The target was a bacterial DUF732 domain-containing protein.

Target sequence: MFTMLSVALLPAMSAPPSHADDHAVFSPAPGVVCGHKVCVDKQGISFGLTALYLGDQAQDKLLSEGLVNLTEFTLDNGIFCDTKQQLCYLDRYFDAHGQRSPVSEKYTAMLFG

Starting nanobody (VHH) binder, numbered sequentially along the chain: QVQLVESGGALVQPGGSLRLSCAASGFTLRDYLMRWYRQAPGKEREWVAGILDNPTHTSYEDSVKGRFTISRDDARNTVYLQMNSLKPEDTAVYYCAARPIRPSIGVRGVTYWGQGTQVTVSS

A model of the two together, with the target as the first chain:
Amino acid sequence: MFTMLSVALLPAMSAPPSHADDHAVFSPAPGVVCGHKVCVDKQGISFGLTALYLGDQAQDKLLSEGLVNLTEFTLDNGIFCDTKQQLCYLDRYFDAHGQRSPVSEKYTAMLFG
Amino acid sequence: QVQLVESGGALVQPGGSLRLSCAASGFTLRDYLMRWYRQAPGKEREWVAGILDNPTHTSYEDSVKGRFTISRDDARNTVYLQMNSLKPEDTAVYYCAARPIRPSIGVRGVTYWGQGTQVTVSS
């Protein structure tokens, strides 16, 4: 749910963030989604795409994190994706019944087609 | 030994075209992000274009979009920069650079550089 007041743009305001904000991620090419620190595609977190679109420093930071699972990730806007299932969900959390959040049709289509 | 050798730099009139080549040896292009940089006299080296192992993934500096095209030929282990509609501000030494795209390749965080090729756009 996006509700933005005109004063929410960049000021030193301390309002708690309300997420699934599409401005936190961008798509520089078909099938690619980038946040501030990482780029992903249908194969998962990509060091090459991160260097290409976000630069060498972003790639270096990503390499230093020592990630062991590149096939699951949470985007900067809170969207969670599992490339083995080829689905993205509205967030990474499970509900009280142990079920995933609803599928994000937008991001599922963007990454997996 | 990793080596990048640029060629194709020349003097050209404004509005002209030029194709630069970057021949790589000592490694295969498929493991590297390949980039072109340029450095004009008295200025810092600036990024121009990049291409991944998947050649559909390219990126360009804004002032060259639509005029320059980066491409690769993995069989020849060579990267190209096609430069069209050249302007005097494109005058620079052009450098090819390679950066590993996987943790297991090369020295982490190291960019390999060529020696450069001079492009001069002058009437």
């Amino acid at each position: 749910m996006f509700t933005m007041l005109s004063v929410a743009l960049l000021p030193a305001m301390s309002a708690p963030p309300s997420h699934a904000d599409d401005h936190a991620v961008f798509s520089p090419a078909p099938g690619v989604v980038c946040g501030h620190k990482v780029c992903v595609d249908k194969q998962g977190i990509s060091f090459g795409l991160t260097a290409l679109y976000l630069g060498d420093q972003a790639q270096d930071k990503l390499l230093s994190e020592g990630l062991v699972n590149l096939t699951e990730f949470t985007l900067d806007n809170g969207i969670f994706c599992d490339t083995k299932q080829q689905l993205c969900y509205l967030d990474r959390y499970f509900d009280a019944h142990g079920q995933r959040s609803p599928v994000s049709e937008k991001y599922t289509a963007m990454l997996f087609g | 030994q990793v080596q990048l050798v640029e060629s194709g730099g020349a003097l050209v009139q404004p509005g002209g075209s030029l194709r630069l080549s970057c021949a790589a040896s000592g490694f295969t292009l498929r493991d590297y992000l390949m980039r072109w940089y340029r450095q004009a006299p008295g200025k810092e080296r600036e990024w121009v274009a990049g291409i991944l192992d998947n050649p559909t993934h390219t990126s360009y500096e804004d002032s060259v979009k639509g005029r320059f095209t980066i491409s690769r030929d993995d069989a020849r282990n060579t990267v190209y920069l096609q430069m069209n509609s050249l302007k005097p501000e494109d005058t620079a030494v052009y450098y090819c650079a390679a950066r590993p795209i996987r943790p297991s390749i090369g020295v982490r965080g190291v960019t390999y550089w060529g020696q450069g090729t001079q492009v001069t756009v002058s009437s």

All structures and binding effects described here are model predictions, not experimental measurements.

## Mutant 1: Leu52Gly/Ile101Val

Leu52Gly/Ile101Val weakened the modelled interaction, so the starting design remained the parent sequence, the best so far and the basis for comparison. In CDR2, binder Leu52 had rested against target Gly48, Leu49 and Leu52, whereas glycine only grazed target Leu52. In CDR3, Val101 kept isoleucine's contact with target Gly48 and added a backbone hydrogen bond to it. Lost hydrophobic packing was the likelier cause, though the mutations were not separated.

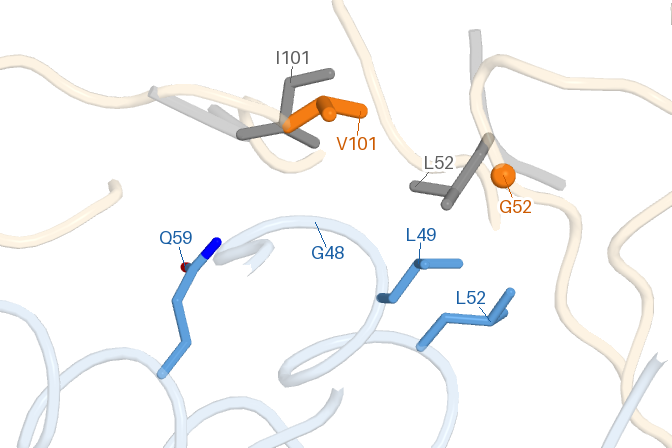
Leu52Gly/Ile101Val, with old side chains gray, new ones orange, and target Gly48, Leu49, Leu52 and Gln59 blue. Throughout, dashed lines are the polar contacts of just the one model drawn; the text follows the consensus of the predictions, so the two can differ.

## Mutant 2: Pro103Glu

With Pro103Glu, the modelled interaction became weaker. The CDR3 proline had lain against target Phe47 and Leu63, and glutamate kept only Phe47. A charged group probably suited this nonpolar patch poorly, even though binder Tyr37 gained a hydrogen bond to target Asp56.

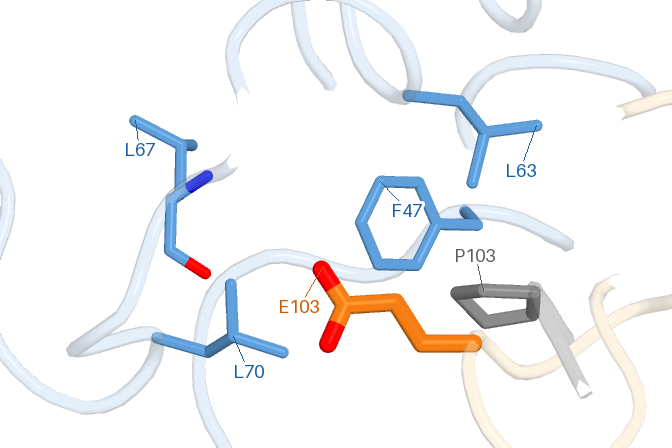
Pro103Glu beside target Phe47, Leu63, Leu67 and Leu70.

## Mutant 3: Arg108Lys

Arg108Lys left the modelled interaction essentially unchanged and was not kept. The CDR3 arginine had leaned on target Leu63, while lysine found no lasting partner, suggesting that this contact contributed little.

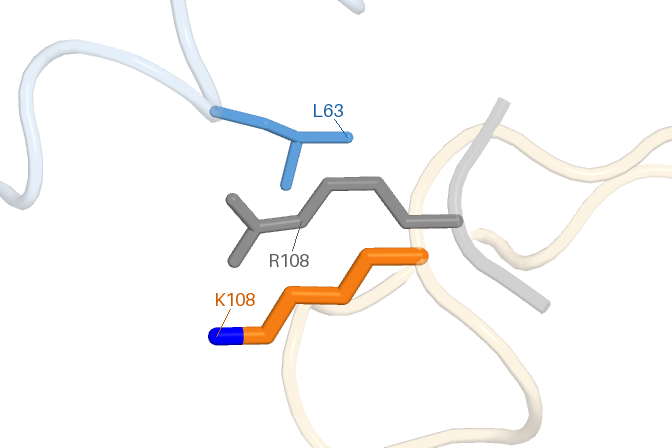
Arg108Lys beside target Leu63.

## Mutant 4: His57Tyr

His57Tyr strengthened the modelled interaction and entered the parent sequence. The CDR2 histidine had met only target Leu49, but tyrosine also reached Ala29 and Val32, so the larger ring probably buried more hydrophobic surface. Elsewhere, binder Ile101 gained a backbone hydrogen bond with target Gly48, while binder Leu52 lost its packing against target Leu52 and binder Arg99 its bond to the target Asp56 backbone.

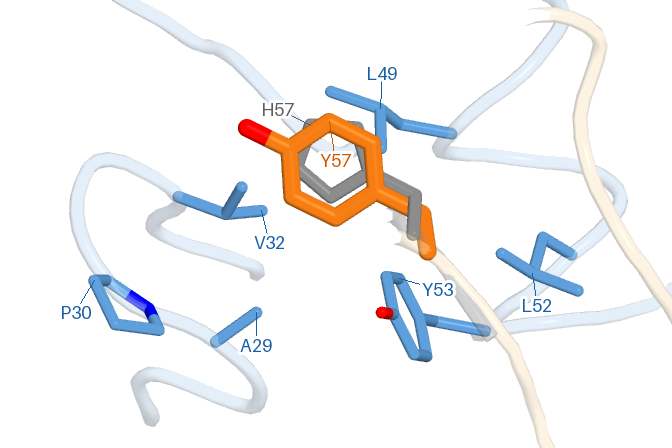
His57Tyr among target Ala29, Pro30, Val32, Leu49, Leu52 and Tyr53.

## Mutant 5: Ile51Leu/Arg99Tyr

After Ile51Leu/Arg99Tyr, the modelled interaction was much weaker, and the binder could not be placed reliably. Binder Ile51 had only brushed target Leu52, but Arg99 in CDR3 had formed salt bridges with target Asp56 and Asp60 and a hydrogen bond to Gln59. Neutral tyrosine cannot replace that charge pairing, a plausible explanation, although Ile51Leu may have contributed.

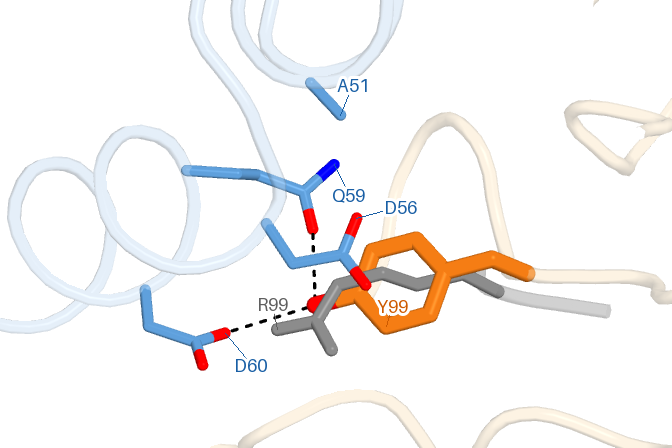
Arg99Tyr with target Ala51, Asp56, Gln59 and Asp60.

## Mutant 6: Ser59Arg/Arg99Leu

Ser59Arg/Arg99Leu greatly weakened the modelled interaction and left the binding arrangement uncertain. Leucine offered no charge to target Asp56 and Asp60. Meanwhile, a long, charged arginine replaced the small CDR2 serine that had fitted against target Leu52 and Tyr53. Either mutation could have been responsible.

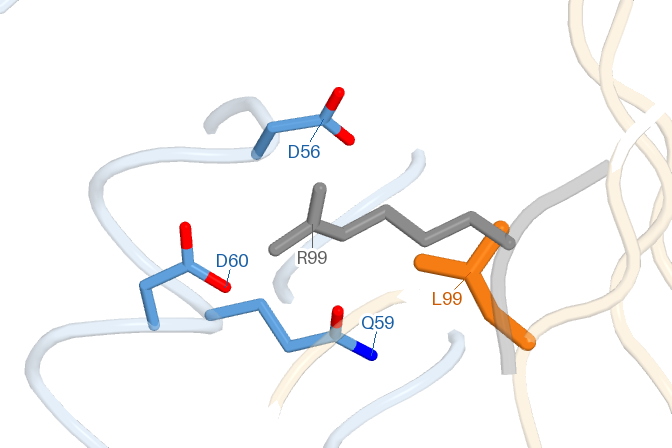
Arg99Leu with target Asp56, Gln59 and Asp60.

## Mutant 7: Leu52Thr

Leu52Thr gave a weaker modelled interaction than the parent sequence. The binder's leucine had covered target Gly48 and Leu49; threonine met target Leu52 instead, and binder Ile101 lost its backbone bond with Gly48. The shorter, more polar side chain apparently covered this helix less well.

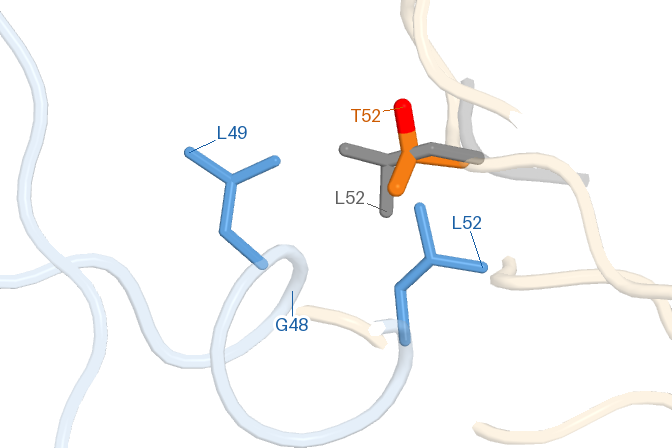
Binder Leu52Thr facing target Gly48, Leu49 and Leu52.

## Mutant 8: Tyr57Asp

Tyr57Asp made the modelled interaction far weaker. Aspartate retained target Leu49 but lost Ala29 and Val32, and renewed contact between binder Leu52 and target Leu52 did not compensate. Both its shorter reach and the cost of placing charge against nonpolar groups probably mattered.

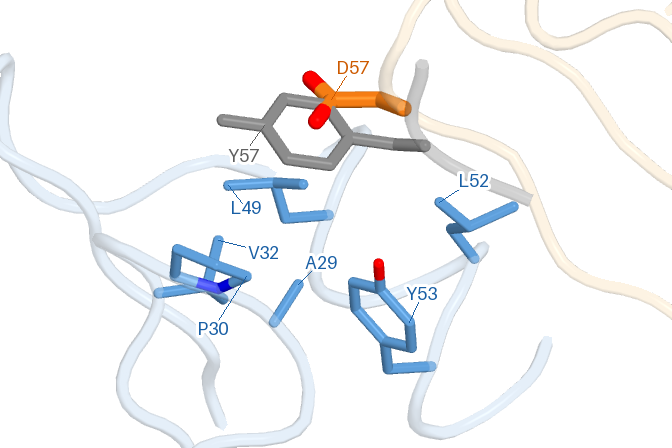
Tyr57Asp among target Ala29, Pro30, Val32, Leu49, Leu52 and Tyr53.

## Mutant 9: Pro100His/Ile101Val

With Pro100His/Ile101Val, the modelled interaction grew stronger, and both mutations joined His57Tyr in the parent sequence. The backbone hydrogen bond to target Gln59 passed from binder Pro100 to Val101, which also preserved isoleucine's packing and backbone bond with target Gly48. His100 only skimmed Gln59, and binder Pro103 traded target Phe47 for Gln59. Removing proline's constraint and trimming its neighbor may have let CDR3 settle better, but neither mutation could be credited alone.

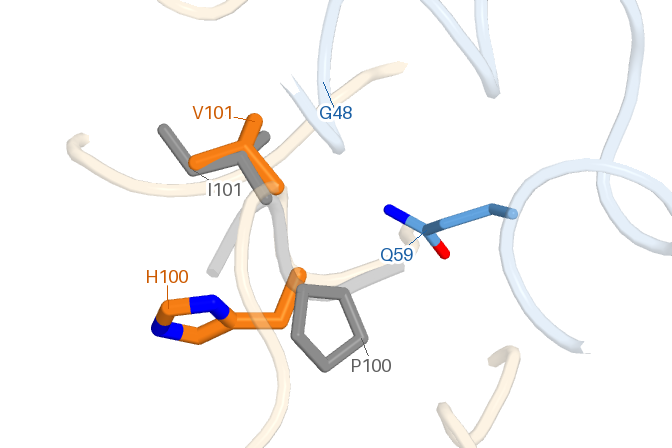
Pro100His/Ile101Val beside target Gly48 and Gln59.

## Mutant 10: Gly50Lys/Ile105Val

Gly50Lys/Ile105Val sharply weakened the modelled interaction. Where the CDR2 glycine had scarcely met target Leu52, lysine lay against it and hydrogen-bonded to its backbone. However, binder Arg35 lost its hydrogen bond to target Ala51, binder Thr58 its bond to target Tyr53, and binder Ser59 its packing against target Leu52. This suggested crowding by lysine, although Val105 in CDR3 also lost isoleucine's faint contact with target Leu67.

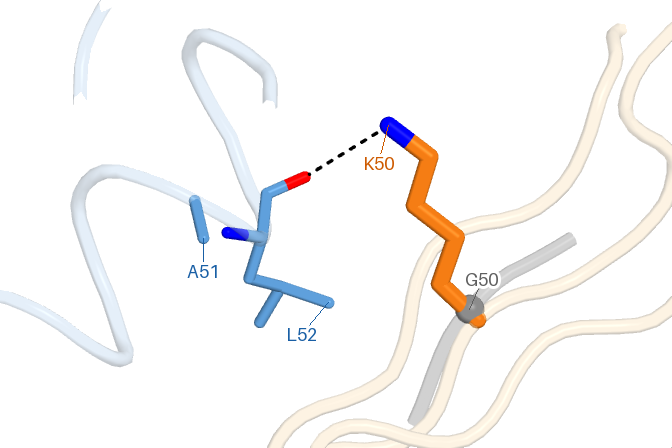
Gly50Lys beside target Ala51 and Leu52.

## Mutant 11: Arg30Ser

Arg30Ser made no appreciable difference to the modelled interaction and was not carried forward. Neither residue at this CDR1 position engaged the target consistently. Binder Pro103 lost contact with target Gln59 at no evident cost.

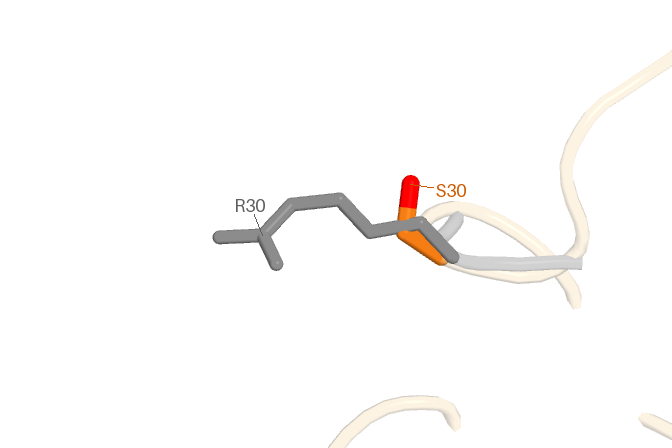
Arg30Ser, with no target residue near enough to be drawn.

## Mutant 12: Gly50Arg

Gly50Arg produced a much weaker modelled interaction, with no dependable placement of the binder. Glycine had sat just within reach of target Leu52. As with lysine, there was probably too little room for a long, charged side chain.

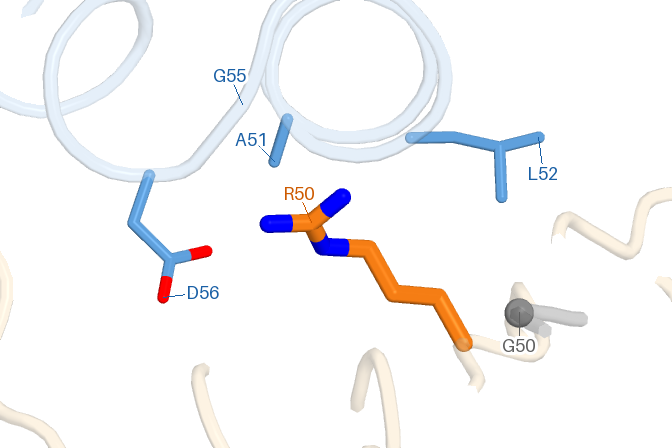
Gly50Arg with target Ala51, Leu52, Gly55 and Asp56.

## Mutant 13: Leu52Gln

The modelled interaction under Leu52Gln was far weaker. Glutamine kept leucine's contacts with target Gly48 and Leu49 and even hydrogen-bonded to the Gly48 backbone, but lost target Leu52. The new bond apparently could not repay the cost of burying a polar amide in place of leucine.

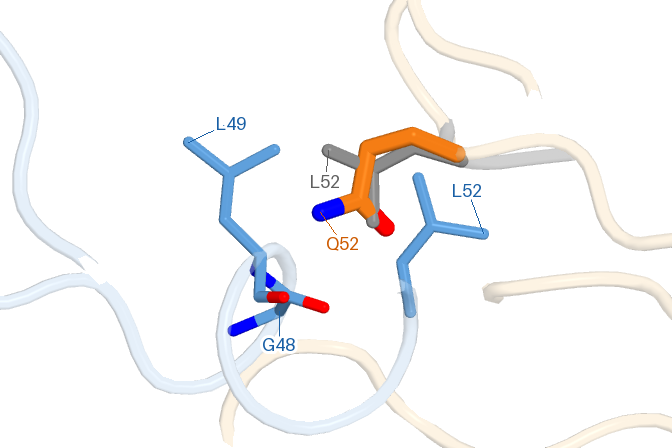
Binder Leu52Gln facing target Gly48, Leu49 and Leu52.

## Mutant 14: Arg99Asn/Ile105Met

Arg99Asn/Ile105Met left the modelled interaction much weaker, and the binder shifted on the target. Asparagine lost the salt bridges to target Asp56 and Asp60 and hardly reached Gln59, while methionine lost the marginal contact with target Leu67. Hydrogen bonds from binder Arg35 to target Ala51 and binder Val101 to target Gln59 also disappeared. The missing charge was again the likely, but not isolated, cause.

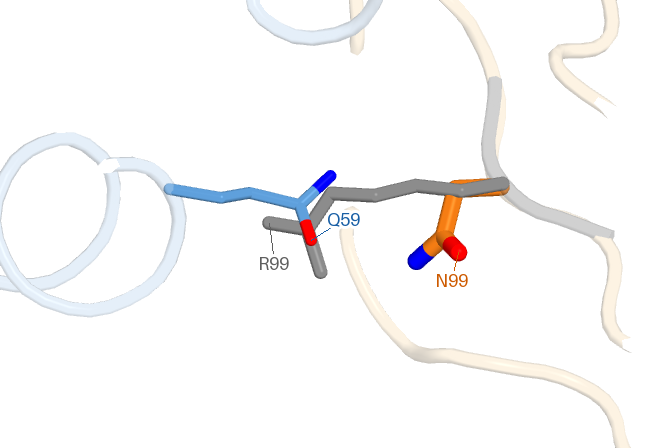
Arg99Asn near target Gln59, with the old binder laid onto the new pose.

## Mutant 15: Arg30Ser/Leu52Asp

With Arg30Ser/Leu52Asp, the modelled interaction weakened greatly. Binder position 30 still had no stable contact, and Arg30Ser alone had been neutral, which pointed to Leu52Asp. Aspartate kept target Leu49 but lost target Gly48 and Leu52, and the backbone bond to target Gln59 moved from binder Val101 to His100. A short, charged side chain seemed ill suited to this hydrophobic surface.

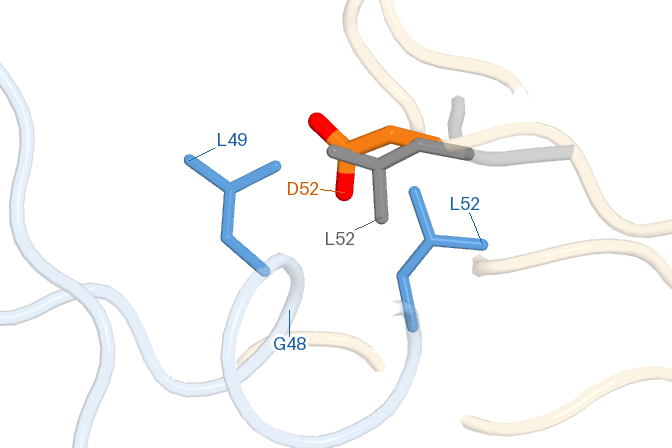
Binder Leu52Asp facing target Gly48, Leu49 and Leu52.

## Mutant 16: Leu33Lys/Arg99Tyr

Leu33Lys/Arg99Tyr severely weakened the modelled interaction, and no trustworthy complex emerged. Leu33 in CDR1 had nestled against target Ala51 and Leu52. The mutant thus added charge at a nonpolar patch while removing it opposite target Asp56 and Asp60, and both mismatches may have counted.

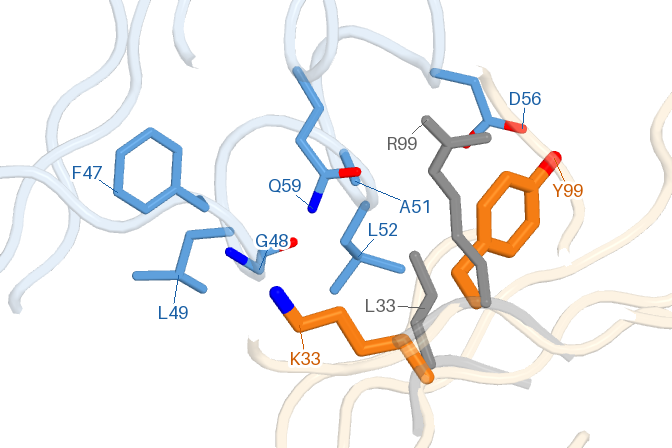
Leu33Lys/Arg99Tyr laid onto the earlier pose, with target residues including Ala51, Leu52, Asp56 and Gln59.

## Mutant 17: His100Tyr

His100Tyr resulted in a weaker modelled interaction. Both residues only brushed target Gln59, so their direct contacts did not explain the difference. Binder Val101, however, lost its backbone bonds with target Gly48 and Gln59, and binder Pro103 its contact with Gln59, suggesting that the larger ring disturbed the loop.

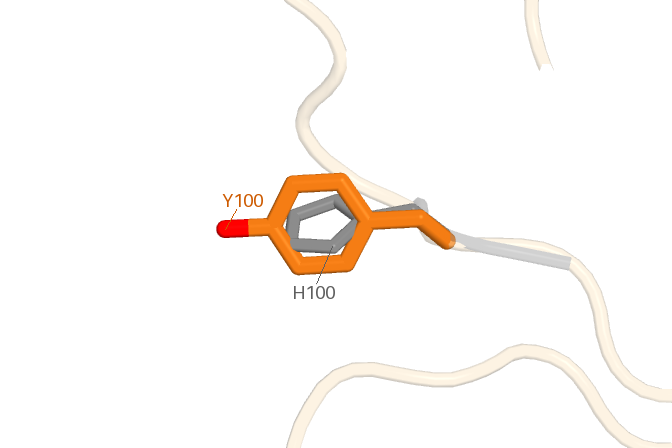
His100Tyr, with no target residue close enough to be shown.

## Mutant 18: Tyr57Asp/Arg102Phe

Following Tyr57Asp/Arg102Phe, the modelled interaction was far weaker. Aspartate gave up tyrosine's packing against target Ala29, Val32 and Leu49 for glancing contacts with target Leu49 and Leu52. Neither residue at binder position 102 held a steady contact. Tyr57Asp had been similarly damaging alone, so it probably accounted for most of the loss.

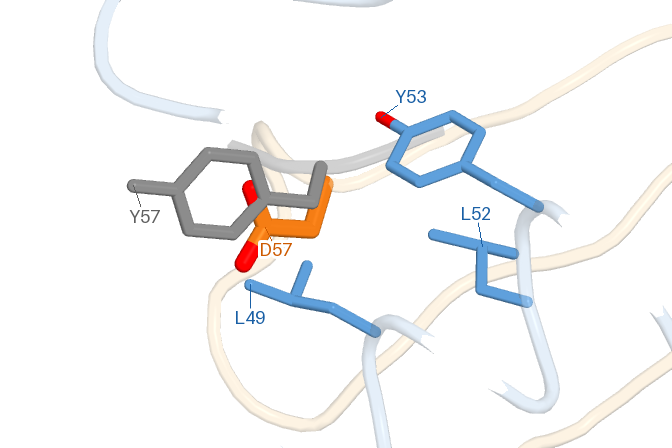
Tyr57Asp near target Leu49, Leu52 and Tyr53, with the old binder laid onto the new pose.

## What the predictions favor

The best design was mutant 9, carrying His57Tyr/Pro100His/Ile101Val. Its modelled interaction was much stronger than the starting design's, and its interface was predicted with moderate confidence.

Final sequence: QVQLVESGGALVQPGGSLRLSCAASGFTLRDYLMRWYRQAPGKEREWVAGILDNPTYTSYEDSVKGRFTISRDDARNTVYLQMNSLKPEDTAVYYCAARHVRPSIGVRGVTYWGQGTQVTVSS

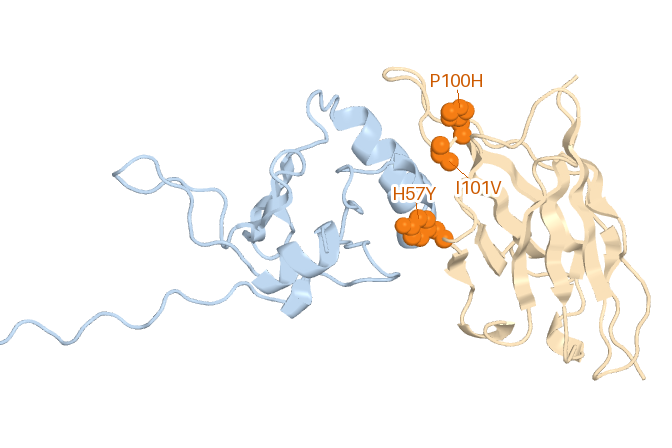
The final complex, with the target pale blue, the binder pale orange and side chains that differ from the start as orange spheres.

The predictions favored hydrophobic coverage by CDR2: leucine at binder position 52 over target Gly48, Leu49 and Leu52, and tyrosine at binder position 57 over target Ala29, Val32 and Leu49. Binder Leu33 and the small Ser59 also met target Leu52, though neither was mutated alone.

Opposite the target's acidic residues, the favored design kept positive charge, with binder Arg35 paired to Asp56 and binder Arg99 to Asp56 and Asp60. Arg35 was never varied, and every Arg99 replacement fared much worse but came with another mutation. Further along CDR3, His100 with Val101 was preferred, with the valine backbone bonding to target Gly48 and Gln59, while binder Pro103 covered target Leu63. Binder positions 30 and 108 tolerated the substitutions tried.

On the binder, the predictions argued against long, charged side chains at position 50, glycine or polar residues at 52, acidic residues at 57 or 103, tyrosine at 100 and, less directly, losing the positive charge at 99.